User: The target is the Immunity protein 30 domain-containing protein from an unclassified Emticicia, possibly a single domain of it.

Target sequence: MNPQLNKESIINARQLTNDQDYQVFEEIAQLSNQGTLTIEDFDTICHGFYDDSEDFDFLSEGLSECLNRIMEGYPIETYVEKLVDAIEIFNDHAIMSYGFILSQWFIDEEKRTILSGLINRKSEETKEIFRRVLNEQIAFYNNYDGLGYMAGSANKLLQGIK

Starting nanobody sequence: QVQLVETGGGLVQAGGSLRLSCATSGFISIFSIPGWYRQAPGKERELVASILGGGAAYYADSVKGRFTISRDNAKNTISLEMNSLKPDDTAVYYCNIVDRRGKESDNWGQGTQVTVSS

The two are predicted to dock like this:
Amino acid sequence: MNPQLNKESIINARQLTNDQDYQVFEEIAQLSNQGTLTIEDFDTICHGFYDDSEDFDFLSEGLSECLNRIMEGYPIETYVEKLVDAIEIFNDHAIMSYGFILSQWFIDEEKRTILSGLINRKSEETKEIFRRVLNEQIAFYNNYDGLGYMAGSANKLLQGIK
Amino acid sequence: QVQLVETGGGLVQAGGSLRLSCATSGFISIFSIPGWYRQAPGKERELVASILGGGAAYYADSVKGRFTISRDNAKNTISLEMNSLKPDDTAVYYCNIVDRRGKESDNWGQGTQVTVSS
């Protein structure tokens, strides 16, 4: 809904290969800091995530802060619902990014229950995307000593998807 | 390559407190997972505590209620407040940061020694 946001510009810039690409995301950060982005802008911002970006940390930090700002003041359940509904936007160029965002929520048992309920209302095609995300999260955490609790949390959510 | 420097160890009597600090030379991503690990002589290195970008923290059962992990992204530091120390807490303590892209250093530093006397 914000007229200064342009989905195509975001998609074209998320590789971050030149200064003009960075300018796109710096302008988004300015809009976020001004408080002019709303929940109607959530999906458009999600198009900015890109696992193969040349500057993944800059991109991911800025976009994640923007989503958090948009959802400030909403109940946790509303934020989780927006994230669950947005998975199609991340598939398949930002599946790893989606998994790391989701992990902030599935680590907690109460939020994991909310996630499970929302995911189970989705189509079988959408559930399969979630299973892929969670399997990739499990594989990632199993490569690191001491992070088995993260893999276990992801597996608990995976086992909850009917 | 991010450099990690642990400080704050020392000798303390049982029941005492210490605060460990880990200074990093680079940015700590919200998707990264900083953690404190420890290794006692003859034992494998174990995760003591970790903290997610959103602030959720995990603690090993042996330290729950006694240790508190925190992160300060503005200062690029991760801290471990250790209270009610026991002789079993004696170990070399290391910080490490797991990066989403697997770019964490596999080079564990020298760590900082914590020795708890009875």

Every structure and outcome discussed here is a computational prediction, not a laboratory measurement.

With each chain numbered sequentially, the first trial is I30Y in the binder's CDR1. What happens?

Reply: I30Y is predicted to improve binding. Isoleucine rests against the target's E61 and hydrogen bonds to it through the backbone. Tyrosine keeps both interactions and also reaches the target's S64 and Q104. Its larger ring and hydroxyl probably suit this polar, helical surface by covering more of it. Y30 joins the baseline, the best design so far.

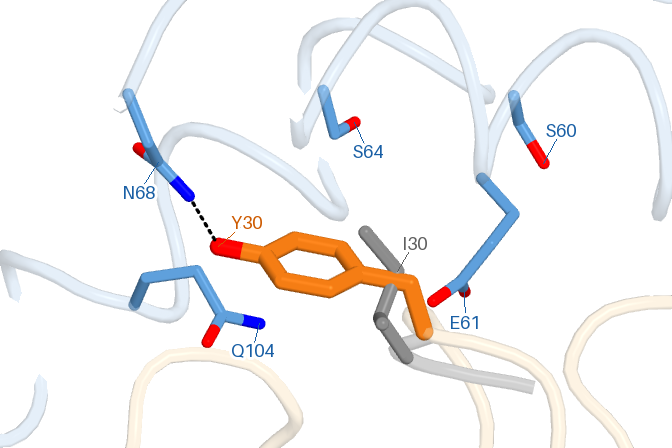
I30Y is shown with the old side chain in gray, the new one in orange, and target residues including E61, S64 and Q104 in blue. In every panel, a dashed line is a polar contact in that particular model; the text counts only contacts that most of the models share.

User: How does G53H in CDR2 fare?

Reply: It scores below the baseline, so G53 stays. Histidine preserves glycine's backbone hydrogen bond to the target's Q104 but adds no contact. Elsewhere, binder S29 separates from target D57, and binder R101 from target D51 and F56. Accommodating a side chain here may shift how the nanobody sits.

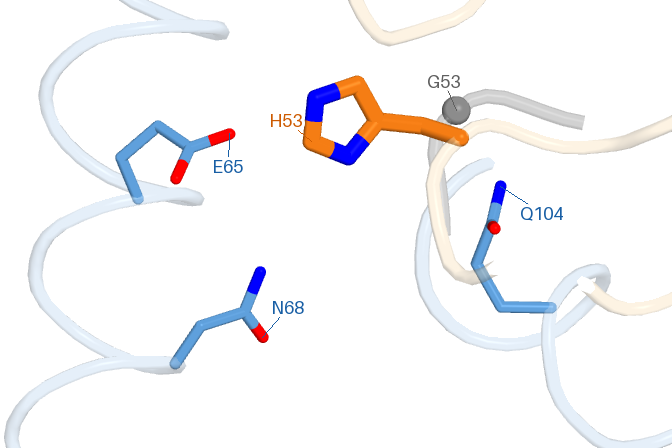
G53H is shown with the target's E65, N68 and Q104.

User: What about Y58M, also in CDR2?

Reply: The modelled interface deteriorates, and Y58 is retained. Methionine still touches the target's Y149, but that residue loses its contact with binder L47 and its hydrogen bond with binder S50. The flat ring of Y58 may organize this cluster better than a flexible chain can.

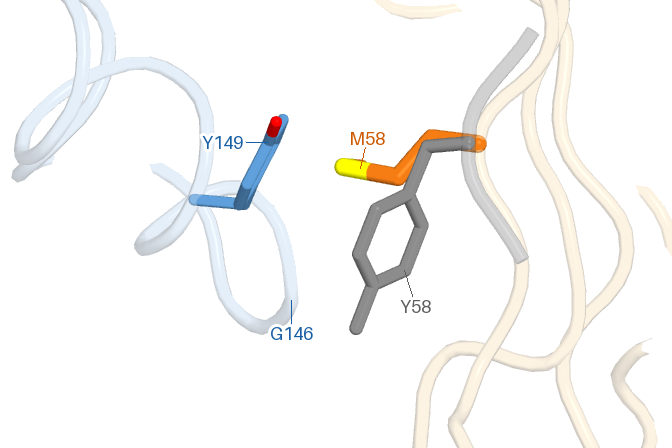
Y58M appears with target residues G146 and Y149.

User: What does Y30L do in CDR1?

Reply: It is predicted to impair binding and is dropped. Leucine remains against the target's E61 but gives up the backbone hydrogen bond and no longer reaches target S64 or Q104. Binder R101 also loses its bond to the backbone of target D51. Leucine seems too short to cover the same surface as tyrosine.

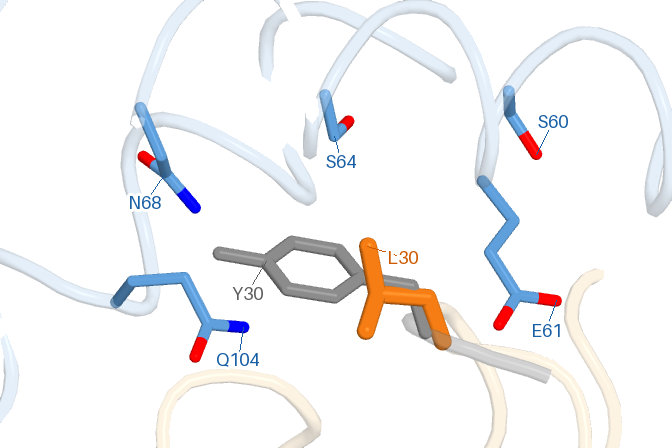
Y30L is drawn with the target's S60, E61, S64, N68 and Q104.

User: And Y30D at the same position?

Reply: Y30D scores below the baseline, which keeps its tyrosine. Aspartate touches only the target's E61, without the backbone hydrogen bond, and places a negative charge close to that glutamate. Repulsion probably adds to the cost of losing the ring.

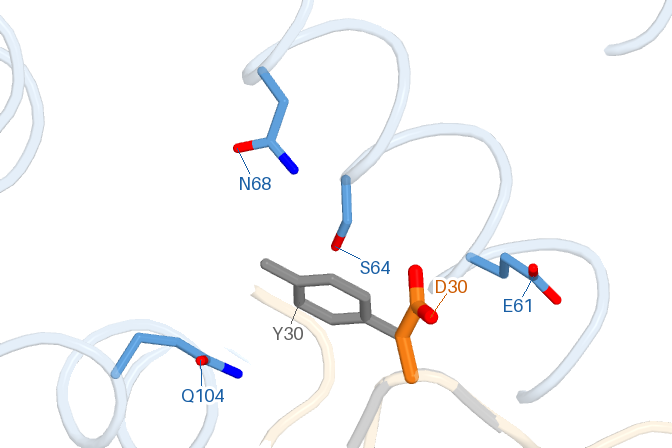
Y30D is shown with target E61, S64, N68 and Q104.

User: How does A56N in CDR2 compare?

Reply: The modelled interface deteriorates, so A56 remains. Alanine only grazes the target's Q104 and I107, whereas asparagine hydrogen bonds to the Q104 backbone and lies against I107. However, binder S29 leaves target D57, and binder R101 loses its bond to target D51. These losses may outweigh the local gain.

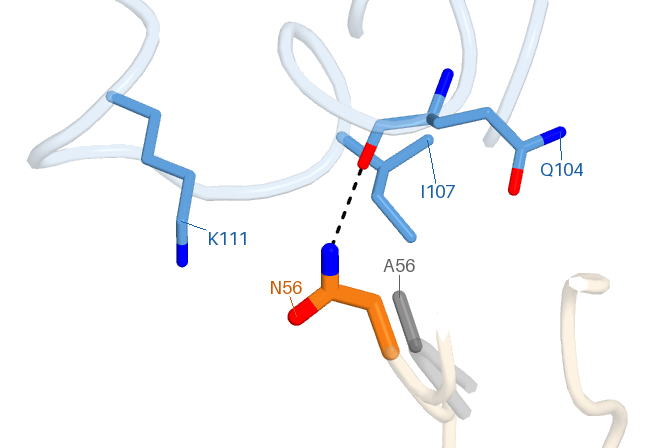
A56N appears with the target's Q104, I107 and K111.

User: What follows from I33V in CDR1?

Reply: Predicted binding is essentially unchanged, and the baseline keeps I33. Both branched side chains meet the target's L147, suggesting that the shorter valine suffices. Binder R100 gains contact with target M96, while binder E104 loses contact with target Y144.

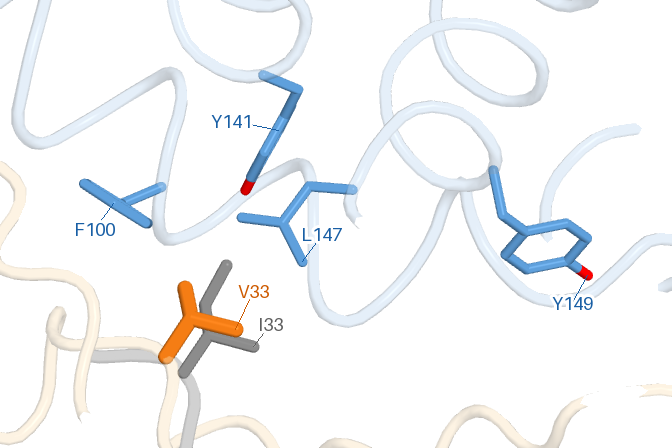
I33V is drawn with target F100, Y141, L147 and Y149.

User: And F31L in the same loop?

Reply: It scores about level with the baseline, so F31 stays. Phenylalanine nestles among the target's F56, S60, S97, F100 and I101, and leucine retains F56, S60 and F100. Binder R100 picks up target Y141 as binder S29 leaves target D57. Hydrophobic bulk appears to matter more here than aromatic character.

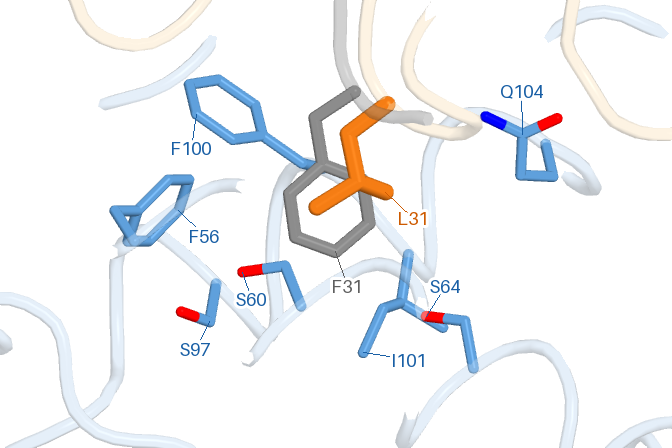
F31L is shown with target residues including F56, S60, S97, F100 and I101.

User: What is the effect of L52Y in CDR2?

Reply: The modelled interface deteriorates sharply, and L52 is kept. Leucine fits against the target's Q104, I107 and M150. With tyrosine, the nanobody cannot be placed reliably, so its new contacts are unknown. A longer, rigid ring may not fit this largely hydrophobic spot.

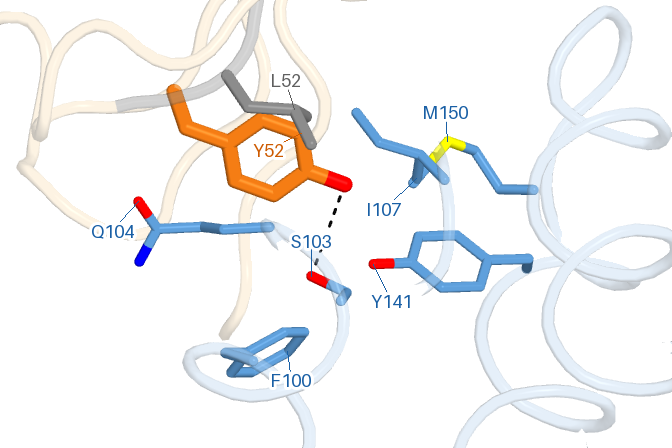
L52Y appears with target residues including Q104, I107 and M150.

User: How about Y58Q in that loop?

Reply: It scores far below the baseline and is discarded. Y58 lies against the target's Y149, while the glutamine variant has no dependable binding orientation. Taken with the methionine result, this suggests that the ring matters and that a polar chain replaces it especially poorly.

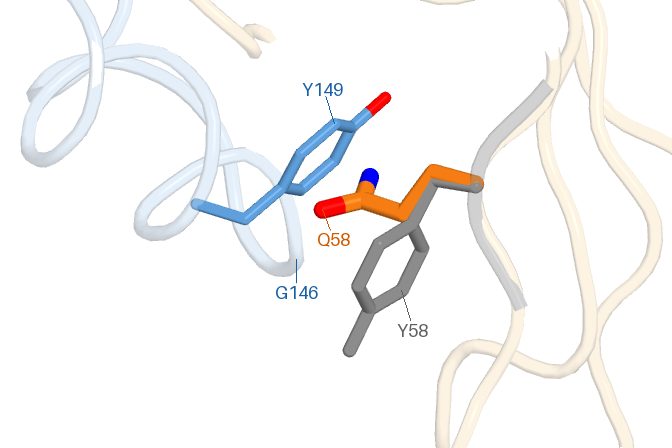
The Y58Q variant is laid onto the earlier design's pose, with target G146 and Y149.

User: What does G53L do in CDR2?

Reply: G53L is predicted to impair binding, so glycine stays. Leucine only brushes the target's Q104, and the backbone hydrogen bond disappears. Binder R100 gains target Y141 and binder R101 forms a salt bridge with target D57, but binder S29, F31 and R101 lose target D57, S97 and D51, respectively. Since histidine keeps the Q104 bond and also fares worse, glycine's small size or backbone freedom is probably what counts.

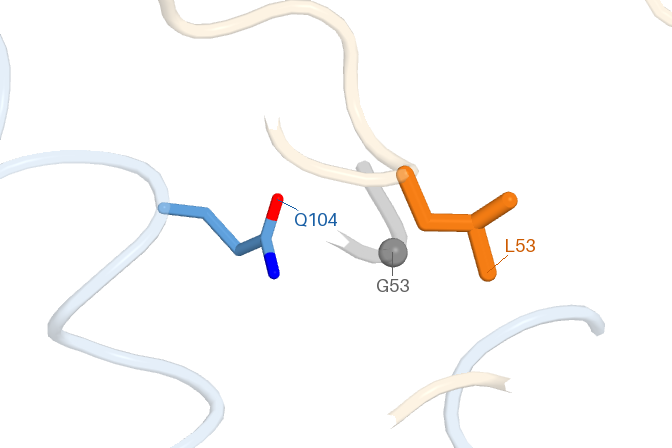
G53L is shown with the target's Q104.

User: In CDR3, what happens with E104M?

Reply: The modelled interface deteriorates, and the change is not kept. Binder E104 leans on the target's Y144, whereas methionine merely skims target D145. Binder R101 trades its bond to target D51 for a backbone bond to Y144, while binder I33 and V98 lose target L147 and Y144, respectively. Looser packing across this patch may explain the result.

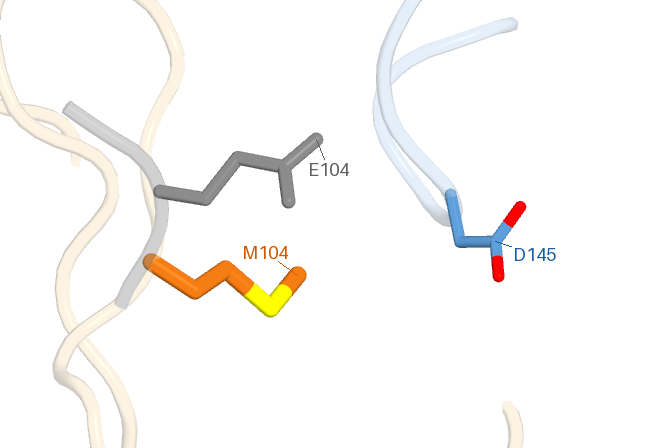
E104M is shown with target D145, the old binder laid onto the new pose.

User: And G102R, also in CDR3?

Reply: It scores above the baseline and is carried forward alongside Y30. Glycine's backbone hydrogen bond to the target's Y144 disappears, arginine makes only glancing contact there, and binder E104 also comes away from Y144. These contacts do not explain the gain.

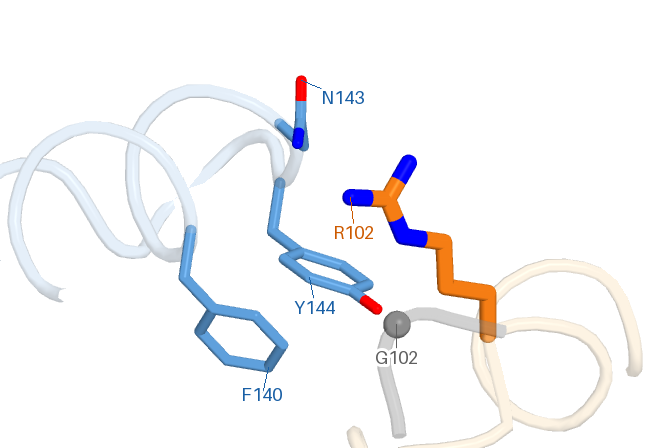
G102R appears with the target's F140, N143 and Y144.

User: With R102 in the binder, how does Y30L fare?

Reply: It is predicted to impair binding severely, so Y30 remains. This time leucine keeps the backbone bond and packing with the target's E61 and touches target E65, but again misses S64 and Q104. Binder F31 loses target S97 and I101, and binder S29 loses target D57. New hydrogen bonds from binder R100 to target S103 and Y141 apparently cannot offset the reduced CDR1 packing.

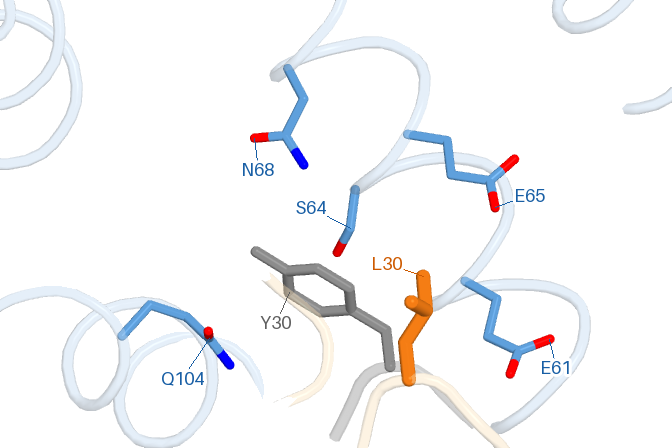
Y30L is drawn with target E61, S64, E65, N68 and Q104.

User: What about I33M in CDR1?

Reply: This change scores far below the baseline, which retains I33. Methionine keeps isoleucine's contacts with the target's Y141 and L147 and extends to M150. Meanwhile binder L52 loses M150, binder G53 loses its bond to target Q104, and binder R100 leaves target F56 while bonding to target S103 and Y141. The longer chain may displace CDR2 in a way that compact valine does not.

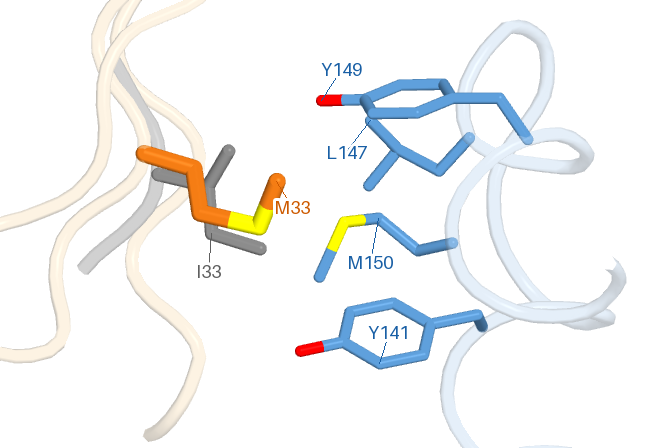
I33M is shown with the target's Y141, L147, Y149 and M150.

User: How does R101Y in CDR3 compare?

Reply: The modelled interface improves, and Y101 enters the baseline. In the preceding design, R101 has no consistent partner, whereas tyrosine settles against the target's F56. Binder Y30 also gains a hydrogen bond to target N68, and binder V98 and E104 meet target F140 and Y144, respectively. Pairing aromatic rings may steady the loop.

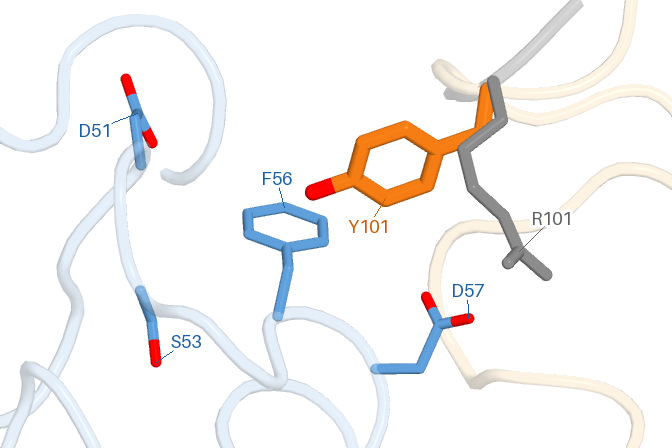
R101Y appears with target D51, S53, F56 and D57.

User: What comes of L52R in CDR2?

Reply: It is predicted to impair binding greatly, and L52 stays. Leucine's fit against the target's Q104, I107 and M150 gives way to a complex too uncertain to interpret. Like tyrosine, arginine is longer and more polar than leucine, and burying its charge would probably be costly.

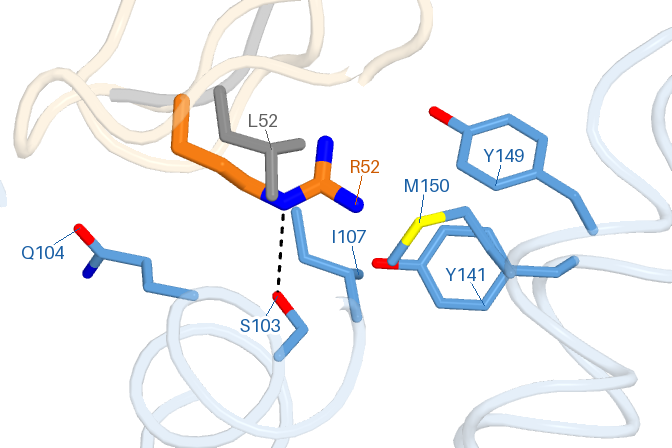
L52R is drawn with target residues including Q104, I107 and M150.

User: And E104R in CDR3?

Reply: E104R scores above the baseline and is adopted. Glutamate touches the target's Y144 and bonds to the backbone of target D145, but sits near that residue's negative charge. Arginine instead uses its backbone to hydrogen bond with Y144. Binder R100 gains target F140 and bonds to target S103 and Y141, although binder Y30 loses its bond to target E61 and its contact with target Q104, and binder F31 leaves target F49. Relief of repulsion may contribute, but methionine also removes the charge and fares worse on an earlier baseline, so that is unlikely to be the whole explanation.

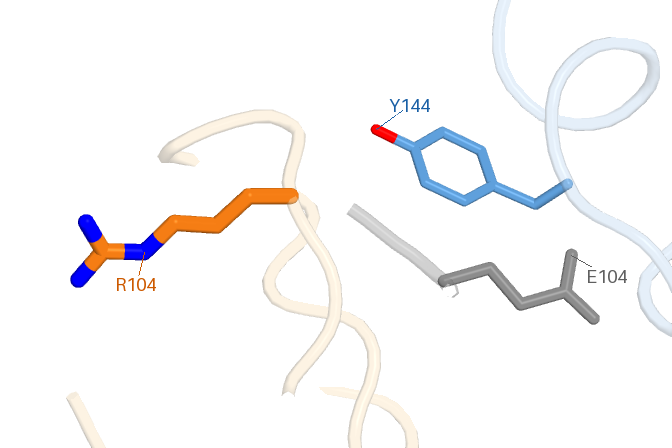
E104R is shown with target Y144, the old binder laid onto the new pose.

User: Which design is best overall?

Reply: The nanobody combining I30Y, R101Y, G102R and E104R scores far above the starting design, and its interface is predicted with confidence.

Final sequence: QVQLVETGGGLVQAGGSLRLSCATSGFISYFSIPGWYRQAPGKERELVASILGGGAAYYADSVKGRFTISRDNAKNTISLEMNSLKPDDTAVYYCNIVDRYRKRSDNWGQGTQVTVSS

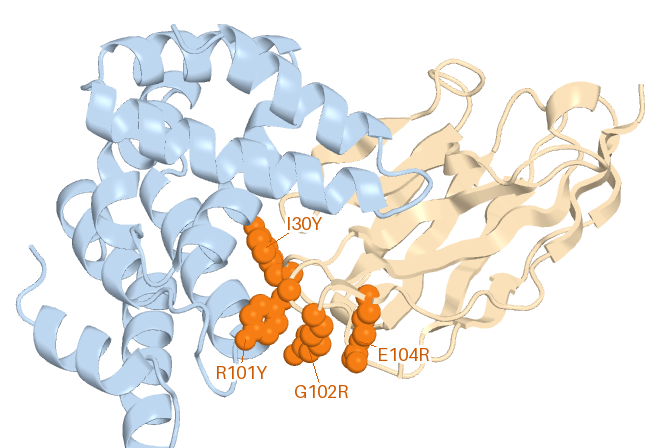
The whole final complex has the target in pale blue, the binder in pale orange, and side chains that differ from the start as orange spheres.

User: What does this target want from a binder?

Reply: The predictions favor aromatic and hydrophobic side chains sized to fit its helical surface. In CDR1, that means tyrosine at 30 beside target E61, S64 and N68, phenylalanine or leucine at 31 against target F56 and F100, and compact isoleucine or valine at 33 by target L147.

In CDR2, they favor leucine at 52 against target Q104, I107 and M150, glycine at 53 and alanine at 56. Binder Y58 joins S50 and framework residue L47 around target Y149.

In CDR3, binder V98 and R100 engage the aromatic patch around target F140, though neither is varied. Tyrosine is preferred at 101, against target F56. Arginine is favored at 102, which forms a salt bridge with target D57 in the final model, and at 104, beside target Y144.

The changes to avoid in the binder are leucine or aspartate at 30, methionine at 33 or 104, long polar residues at 52, added bulk at 53 or 56, and loss of the ring at 58. An extra local contact is not enough to improve predicted binding, so each change needs judging by its effect on the whole interface.